# Reworking an Antibody Interface Against a Glutaredoxin-Related Protein

The target is a bacterial glutaredoxin-related protein, and the binder is an antibody Fv with a heavy and a light chain.

Target sequence: MMRVIIYTTPTCRSCGVAKQFLAERGVGFTEYDISKDQKKMVELVSRTGRASVPIIEIDGDFIVGFDKHRLAKKLGLL

Starting binder: VH: EVQLLESGGGLVQPGGSLRLSCAASGLTSSVSYLTWVRQAPGKGLEWVSGIFSNVGLTYYADSVKGRFTISRDNSKNTLYLQMNSLRAEDTAVYYCAKHEFLGDPRIYWGQGTLVTVSS VL: DIQMTQSPSSLSASVGDRVTITCRSSQGIDYQLAWYQQKPEKAPQSLIYAADRLESGVPSRFSGSGSGTDFTLTISNLQPEDFATYYCQQLFELRLTFGGGTKVEIK

This is the structural model for those sequences.
Amino acid sequence: MMRVIIYTTPTCRSCGVAKQFLAERGVGFTEYDISKDQKKMVELVSRTGRASVPIIEIDGDFIVGFDKHRLAKKLGLL
Amino acid sequence: EVQLLESGGGLVQPGGSLRLSCAASGLTSSVSYLTWVRQAPGKGLEWVSGIFSNVGLTYYADSVKGRFTISRDNSKNTLYLQMNSLRAEDTAVYYCAKHEFLGDPRIYWGQGTLVTVSS
Amino acid sequence: DIQMTQSPSSLSASVGDRVTITCRSSQGIDYQLAWYQQKPEKAPQSLIYAADRLESGVPSRFSGSGSGTDFTLTISNLQPEDFATYYCQQLFELRLTFGGGTKVEIK
Repeated sequence: MMRVIIYTTPTCRSCGVAKQFLAERGVGFTEYDISKDQKKMVELVSRTGRASVPIIEIDGDFIVGFDKHRLAKKLGLL
Repeated sequence: EVQLLESGGGLVQPGGSLRLSCAASGLTSSVSYLTWVRQAPGKGLEWVSGIFSNVGLTYYADSVKGRFTISRDNSKNTLYLQMNSLRAEDTAVYYCAKHEFLGDPRIYWGQGTLVTVSS
Repeated sequence: DIQMTQSPSSLSASVGDRVTITCRSSQGIDYQLAWYQQKPEKAPQSLIYAADRLESGVPSRFSGSGSGTDFTLTISNLQPEDFATYYCQQLFELRLTFGGGTKVEIK
């Protein structure tokens, strides 16, 4: 089972679209609102060089932003 | 309301050093990216350096890497830019700016301070 | 680094015109783009954030659009006070890069 986490904030425009993309394709995921978790935000910035969402973690690998093609490829849906 | 005020600009000879300060008030976010942006006379805006608050992660434009050092004193809510080995091409108005990533995605600008590097 | 290509570098228009300024990034940046207005000898002023959200106090004749790699700033009903230079900036990477600027001159 592939472990998928989507990191979001309440103000994120693309996060809803990203969650819908995953749900429509039957991909289970955990949503993590980082707006209230300073330690997680710091960790994500350190690993990705970005402080913007969505960030999608798939088995420990990070995709920053919502990119349908990269996401589908990583998930084996292409 | 975030307010940013730069100081420390002036005239300096090539090879010299200068320290810029940016006094910040109204900082409420625990995770901020504080930056320096410069504009040479008649030229566009150029990002120079940034520091991610609370963790000290720093980033530099290639044009200044190794010569400039960004730092922050959280107890004074002050951002610094130590500029060493100054060159004529470093002549610019230097702005500090703040990026809020949690909650408010807006950018806040200071008023700028002029650095002139000439003989 | 993400390259931001802004066009045109300058334009001339009459009061009342509709003008369009474009900004293209070298890679996808989602909605992480801001637009600034800068008048001579003044600090830049925030105009648009998150690609299409108008900053408080900015007249509704300004609008932004786009996502991914192609972005547009539109000024409808151009006014004399809109004479300025406009910049885009990507906020997708922490090495924040700007477009080269567009100088808007009123005929």

The structures, and every verdict on whether a swap strengthened, weakened or preserved binding, were computed, not measured; residues are numbered sequentially along each chain.

## The heavy-chain loops and the first light-chain loop

The first mutant combined heavy L57→I, heavy F101→L and light D30→N. In the starting binder, the baseline here, heavy L57 sat against target S46, heavy F101 covered target M41 and A51, and light D30 hydrogen-bonded to target S14. In the event of these swaps, affinity for the target would probably decrease by a large margin, so the baseline stayed. The model placed none of the new side chains reliably. Leucine's lack of an aromatic ring at heavy 101 may have mattered, but the three swaps cannot be separated.

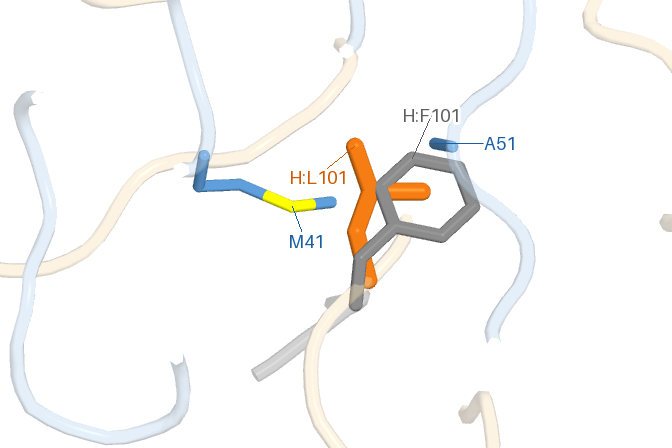
Heavy F101→L beside target M41 and A51, with the old side chain in gray, the new one in orange and the target residues in blue. Here and below, any dashes link polar atoms that lie close in one sampled model; a bond that most other predictions lack is treated as absent in the text.

The next mutant carried heavy L102→V, light D30→N again, and light Q32→E. Heavy L102 had rested against target I34, S35 and M41, light D30 had bonded to S14, and light Q32 had lain against S52. When the three were introduced, the complex was predicted to be weaker, and the baseline was kept. Again no new side chain had a dependable position. Valine is smaller than leucine and may have filled the space near M41 less well, though the contacts cannot confirm it.

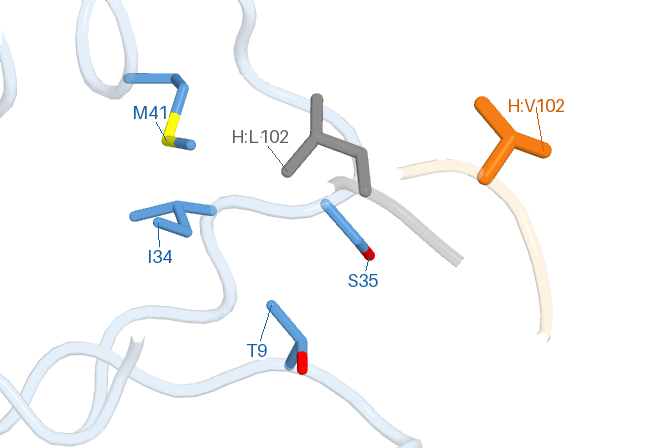
Heavy L102→V laid onto the earlier design's pose, with target T9, I34, S35 and M41.

A third mutant brought together heavy V31→L, heavy H99→A and light Q32→D. Heavy V31 had touched target Q38 and M41, heavy H99 had no steady target contact, and light Q32 had lain against S52. In this model, the trio appeared to leave the binder far better at binding the target, and it became the new baseline. Light D32 formed a salt bridge with target R50 and a hydrogen bond to S52, and light D30 now reached R50 as well. Heavy L31 kept Q38 but not M41. Acidic groups facing a positive arginine are a plausible source of the gain. The acidic E32 of the previous mutant brought no such benefit, but it came alongside the loss of D30.

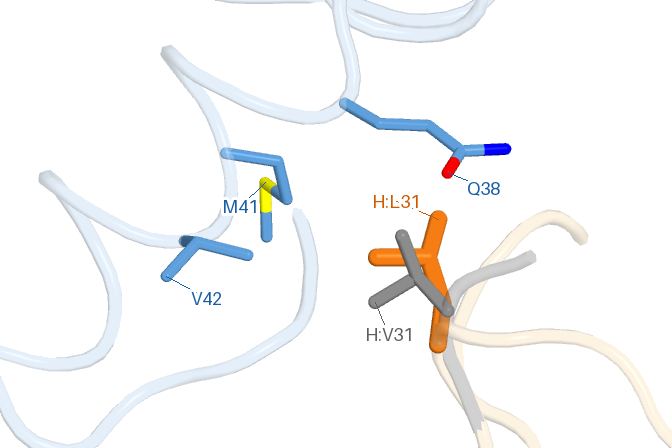
Heavy V31→L near target Q38, M41 and V42.

## The second heavy loop and the R50 corner

Heavy F52→W, heavy L57→S and light A50→Y came next. In the baseline, heavy F52 covered target V45 and A51, heavy L57 touched V45 and S46, and the backbone of light A50 hydrogen-bonded to R13. The binder carrying these swaps was predicted to underperform the baseline, which was retained. Heavy W52 kept both of its predecessor's contacts, and light Y50 both lay against R13 and hydrogen-bonded to its backbone. Heavy S57, however, touched nothing steadily. A small polar serine is a poor substitute for leucine beside V45, which may explain part of the loss.

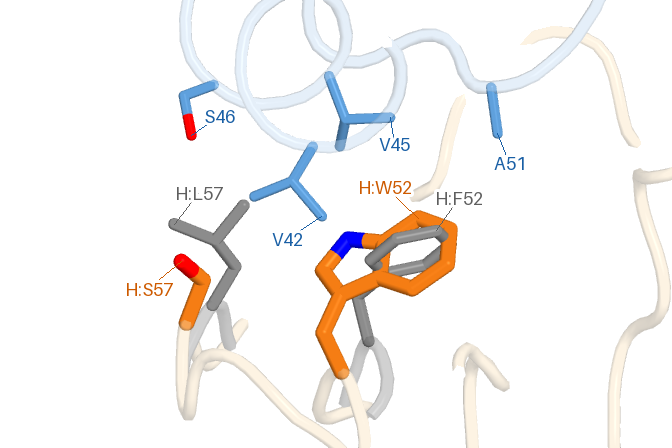
Heavy F52→W and heavy L57→S around target V42, V45, S46 and A51.

The following mutant held heavy G103→L, light D32→N and light E93→P. Heavy G103 had only grazed target T11, light D32 had held R50 and S52, and light E93 had made a marginal contact with G49. In the event of these swaps, affinity would probably decrease greatly, and the baseline did not change. Heavy L103 gained a backbone hydrogen bond to T11, and light N32 still bonded to S52. But asparagine is neutral: the salt bridge to R50 was gone, and light D30 lost its own bridge there too. That lost charge pairing is the likeliest reason, although three swaps were made.

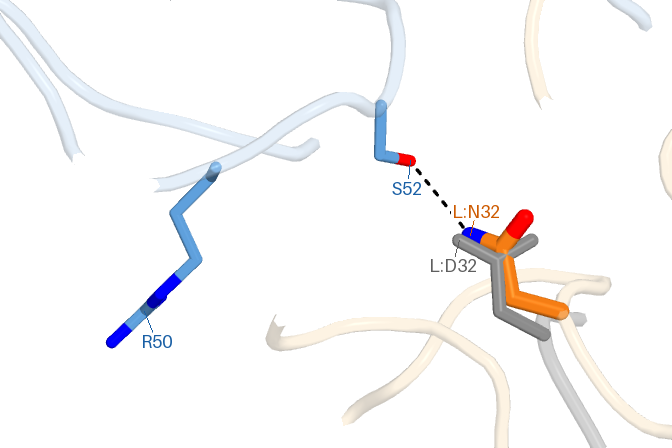
Light D32→N beside target R50 and S52.

Light D30→V, light D32→G and light R53→K were then tried as a set. Light D30 had touched target S14 and G65, bridged to R50 and hydrogen-bonded to the backbone of F66; light D32 had held R50 and S52; light R53 had sat close to R13, a like charge. When these were introduced, the complex was predicted to be far weaker, leaving the baseline in place. Light V30 reached only G65, G32 reached nothing, and K53 lay against R13 with the same charge clash. Heavy D104 newly bridged to R13, yet that did not compensate. Removing both acids opposite R50 probably weighed most.

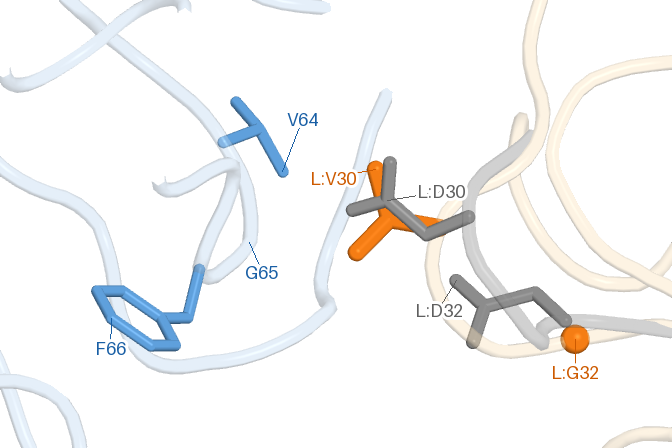
Light D30→V and D32→G, the old binder laid onto the new pose, with target V64, G65 and F66.

## The third heavy loop and R13

Another mutant joined heavy F101→Y, heavy G103→A and light D52→N. Heavy F101 had covered target A51 and S52, heavy G103 had grazed T11, and light D52 had formed a salt bridge with R13. In this model, the swaps appeared to leave the binder about as good at binding the target as before; the baseline was not replaced. Heavy Y101 kept A51 but not S52, and A103 still only grazed T11. Light N52 replaced the salt bridge with a hydrogen bond to R13. Tyrosine retains an aromatic ring, which may be why this change at 101 was tolerated.

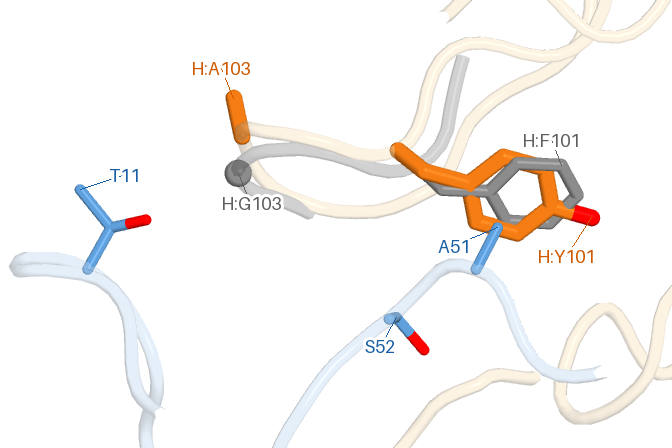
Heavy F101→Y and G103→A near target T11, A51 and S52.

Heavy F52→R, heavy Y59→I and light D52→K formed the next mutant. Heavy F52 had lain over target V45 and A51, heavy Y59 had lightly touched V45 and G49, and light D52 had bridged to R13. The binder with these swaps was predicted to fall far short of the baseline, which stood. None of the new residues could be placed with confidence. Charge offers a likely reason: arginine suits the greasy V45 region poorly, and lysine would put a second positive charge near R13.

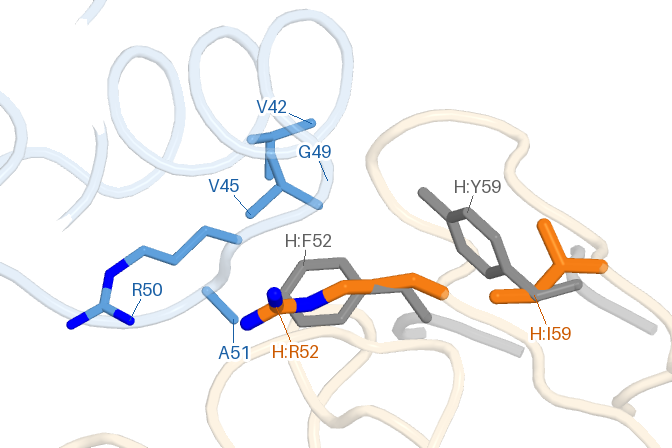
Heavy F52→R and Y59→I laid onto the earlier design's pose, with target V42, V45, G49, R50 and A51.

The mutant after that had heavy S30→Q, heavy F101→A and light F92→D. Heavy S30 had hydrogen-bonded to target Q38, and heavy F101 had covered A51 and S52. Light F92 had packed along R50, V64 and G65, with a backbone hydrogen bond to R50. In the event of these swaps, affinity would probably decrease sharply, so nothing was carried forward. No replacement had a trustworthy position. Two aromatic rings were lost at once, which probably left much nonpolar surface uncovered.

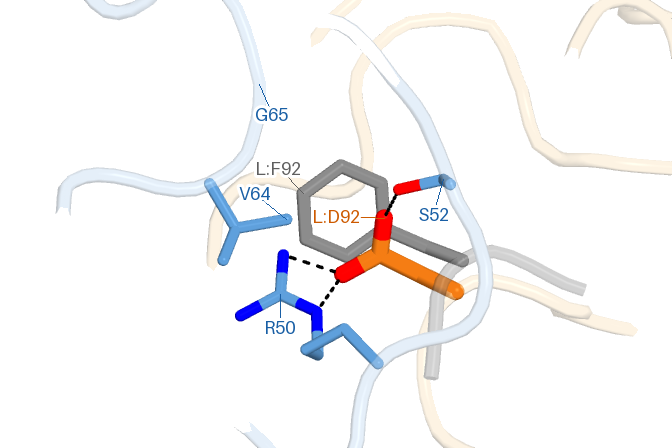
Light F92→D beside target R50, S52, V64 and G65.

## The helix edge and the light-chain rim

Heavy S30→Y, heavy V55→K and light Y31→K were combined next. Heavy S30 had bonded to target Q38, heavy V55 had rested on V42, and light Y31 had covered R13. When all three were introduced, the complex was predicted to be weaker, and the baseline remained. Heavy Y30 did well locally, touching Q38 and hydrogen-bonding to the backbone of I34. Heavy K55 found no steady partner, and light K31 only skimmed R13. The likely cost lay in the lysines, one replacing a nonpolar contact with V42 and the other facing a like charge.

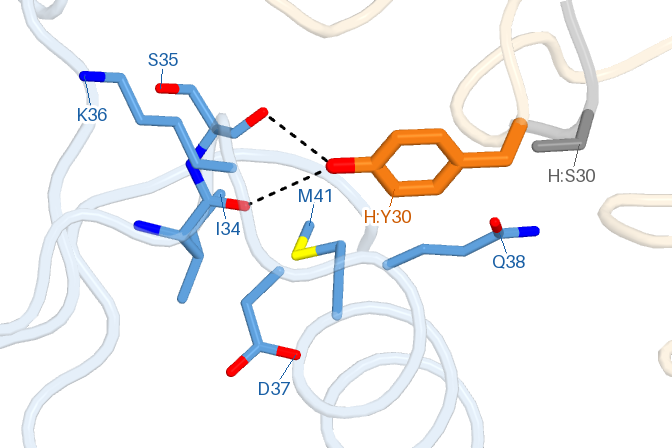
Heavy S30→Y near target I34, S35, K36, D37, Q38 and M41.

The next set was heavy L31→N, heavy L102→I and light L94→F. Heavy L31 had touched target Q38, heavy L102 had made faint contact with T9 and A51, and light L94 had lain on G49, paired with it backbone to backbone. In this model, the swaps appeared to leave the binder much worse at binding the target, and they were dropped. Heavy N31 kept Q38, heavy I102 met M41, and light F94 spread over V45, G49, R50 and A51. The G49 backbone pairing disappeared, which may have hurt, but the contacts do not fully explain so large a fall.

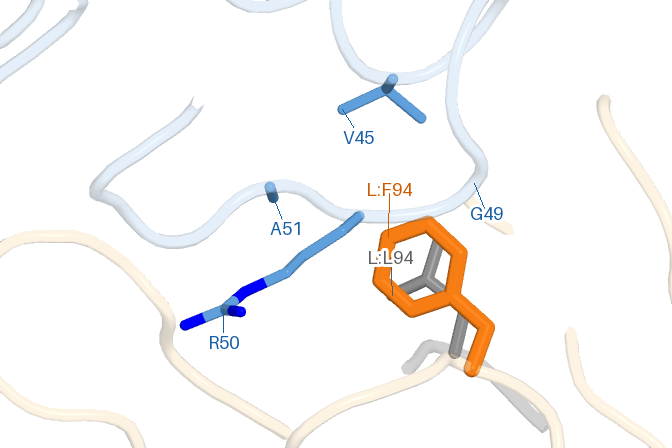
Light L94→F over target V45, G49, R50 and A51.

Heavy F52→W returned, now with heavy Y59→S and light Y31→Q. Heavy F52 had covered target V45 and A51, heavy Y59 had grazed V45 and G49, and light Y31 had packed against R13. The binder carrying them was predicted to trail the baseline badly, and the baseline held. Heavy W52 again kept both contacts, light Q31 hydrogen-bonded to R13, and heavy S59 touched nothing steadily. Heavy L31 also lost Q38. These modest changes do not account for the size of the loss.

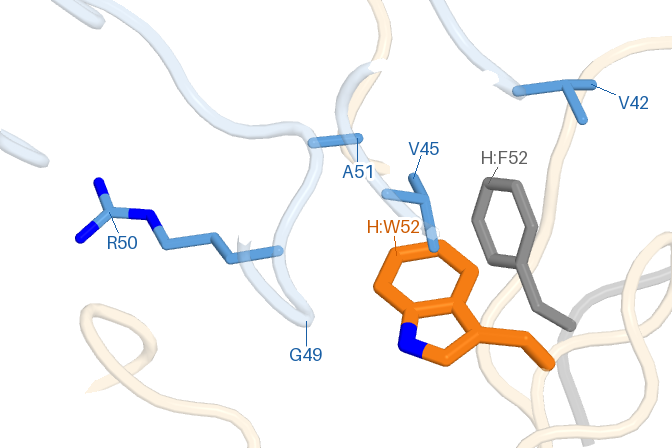
Heavy F52→W near target V42, V45, G49, R50 and A51.

## The light chain at G49 and the third heavy loop

Light Y31→L, light A50→S and light L94→T made up the following mutant. Light Y31 had covered target R13, the backbone of light A50 had bonded to R13, and light L94 had packed on G49 with a backbone pairing. In the event of these swaps, affinity would probably increase, by a plain margin, and the mutant became the new baseline. Light L31 still covered R13, and S50 kept its backbone bond. Light T94 kept the pairing and added a side-chain hydrogen bond to the backbone of G49. Threonine's polar group, absent in leucine, may have helped, though the swaps were not tested apart.

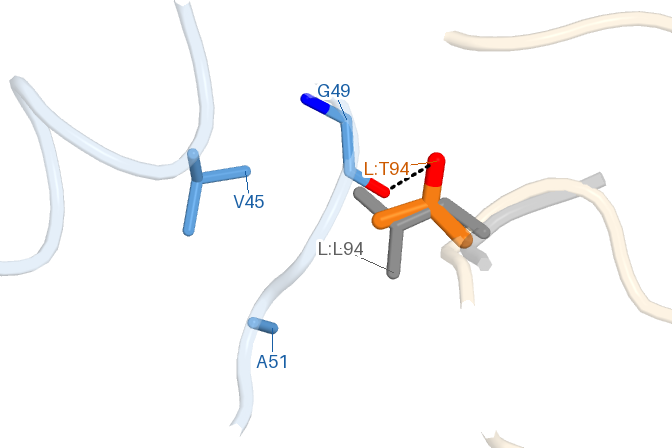
Light L94→T beside target V45, G49 and A51.

Heavy S30→I, heavy L102→F and light E93→S were then introduced. Heavy S30 had barely met target Q38, heavy L102 had touched M41 and S52, and light E93 had grazed G49. With them in place, the complex was predicted to be no different in strength, and the baseline was left as it was. Heavy I30 spread across K36, D37, Q38 and M41. Heavy F102 reached I34, M41, V45, A51, S52 and V53, and light S93 touched R50. Meanwhile heavy F52 lost A51 and heavy L57 lost V45, so gains and losses may have roughly cancelled.

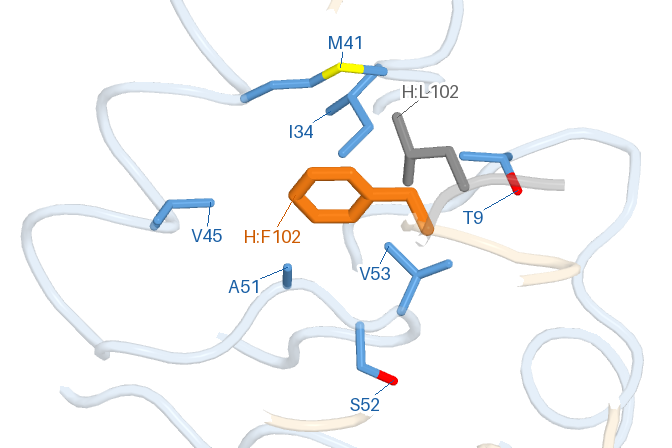
Heavy L102→F among target T9, I34, M41, V45, A51, S52 and V53.

Heavy F101→L, light E93→S and light T94→L followed. Heavy F101 had covered target A51, with a backbone hydrogen bond to S52; light E93 had grazed G49; light T94 had held G49 through two kinds of hydrogen bond. In this model, the swaps appeared to leave the binder far worse at binding the target, and the baseline was kept. Heavy L101 retained only A51, and light L94 packed on G49 and A51 without either hydrogen bond. Those lost polar contacts are a likely cause. Light E93→S is a weaker suspect, since the previous mutant tolerated it.

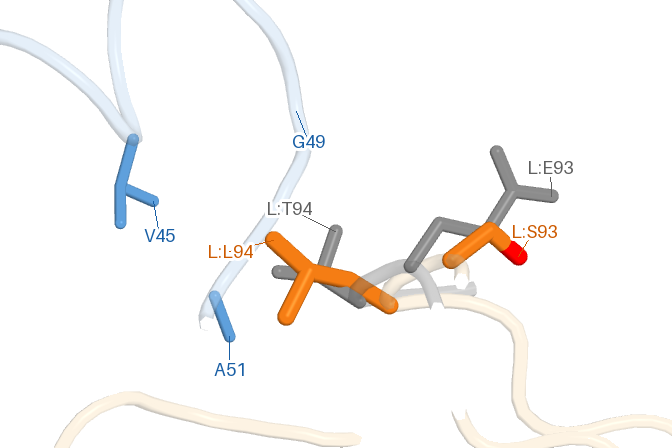
Light T94→L and E93→S near target V45, G49 and A51.

Heavy L31→Y joined heavy F101→L and light T94→L in another mutant. Heavy L31 had touched target Q38, M41 and V42; heavy F101 and light T94 had made the contacts just described. The binder with these swaps was predicted to perform far below the baseline, which therefore stayed. Heavy Y31 kept Q38 and M41 but lost V42, while L101 and L94 behaved as before. The repeated pair, F101→L and T94→L, probably drove much of the loss, but neither was tested alone.

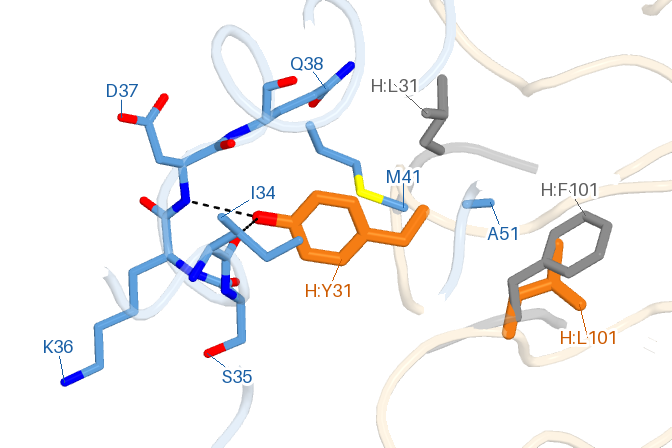
Heavy L31→Y and F101→L near target I34, S35, K36, D37, Q38, M41 and A51.

The best design overall was the one that introduced light L31, S50 and T94, on top of heavy L31, heavy A99 and light D32. It was predicted to bind far better than the starting binder.

Final binder: VH: EVQLLESGGGLVQPGGSLRLSCAASGLTSSLSYLTWVRQAPGKGLEWVSGIFSNVGLTYYADSVKGRFTISRDNSKNTLYLQMNSLRAEDTAVYYCAKAEFLGDPRIYWGQGTLVTVSS VL: DIQMTQSPSSLSASVGDRVTITCRSSQGIDLDLAWYQQKPEKAPQSLIYSADRLESGVPSRFSGSGSGTDFTLTISNLQPEDFATYYCQQLFETRLTFGGGTKVEIK

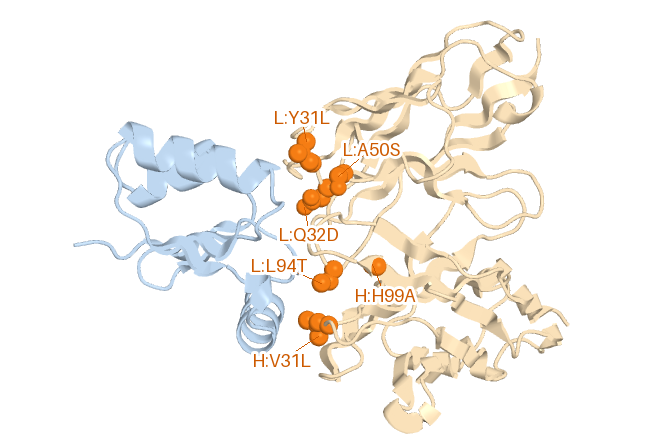
The whole final complex, target pale blue and binder pale orange, with side chains that differ from the start as orange spheres.

## What this target wants from a binder

The predictions favor a greasy heavy-chain surface against target M41, V42, V45 and A51. Heavy L31, F52, V55, L57, F101 and L102 supplied it. At heavy 101 an aromatic residue looks important: tyrosine was tolerated, while every mutant with leucine or alanine there fell far behind. Heavy 102 accepted phenylalanine, but valine and isoleucine appeared only in losing sets. Tryptophan at heavy 52 kept its contacts yet also never appeared in a winning set, so phenylalanine remains the safer choice.

On the light chain, the predictions favor acids at 30 and 32, facing target R50, and every mutant that removed either one lost ground. Light 52 should offer R13 an acid or at least a polar partner; asparagine was tolerated, whereas lysine appeared in a heavy loss. Light F92 should probably stay aromatic against R50 and V64, and light T94 suits G49.

What to avoid is positive charge near R13 or in the greasy patch, and small or polar replacements for the large nonpolar residues. Because the swaps always came in threes, each of these lessons is a leaning, not a proof.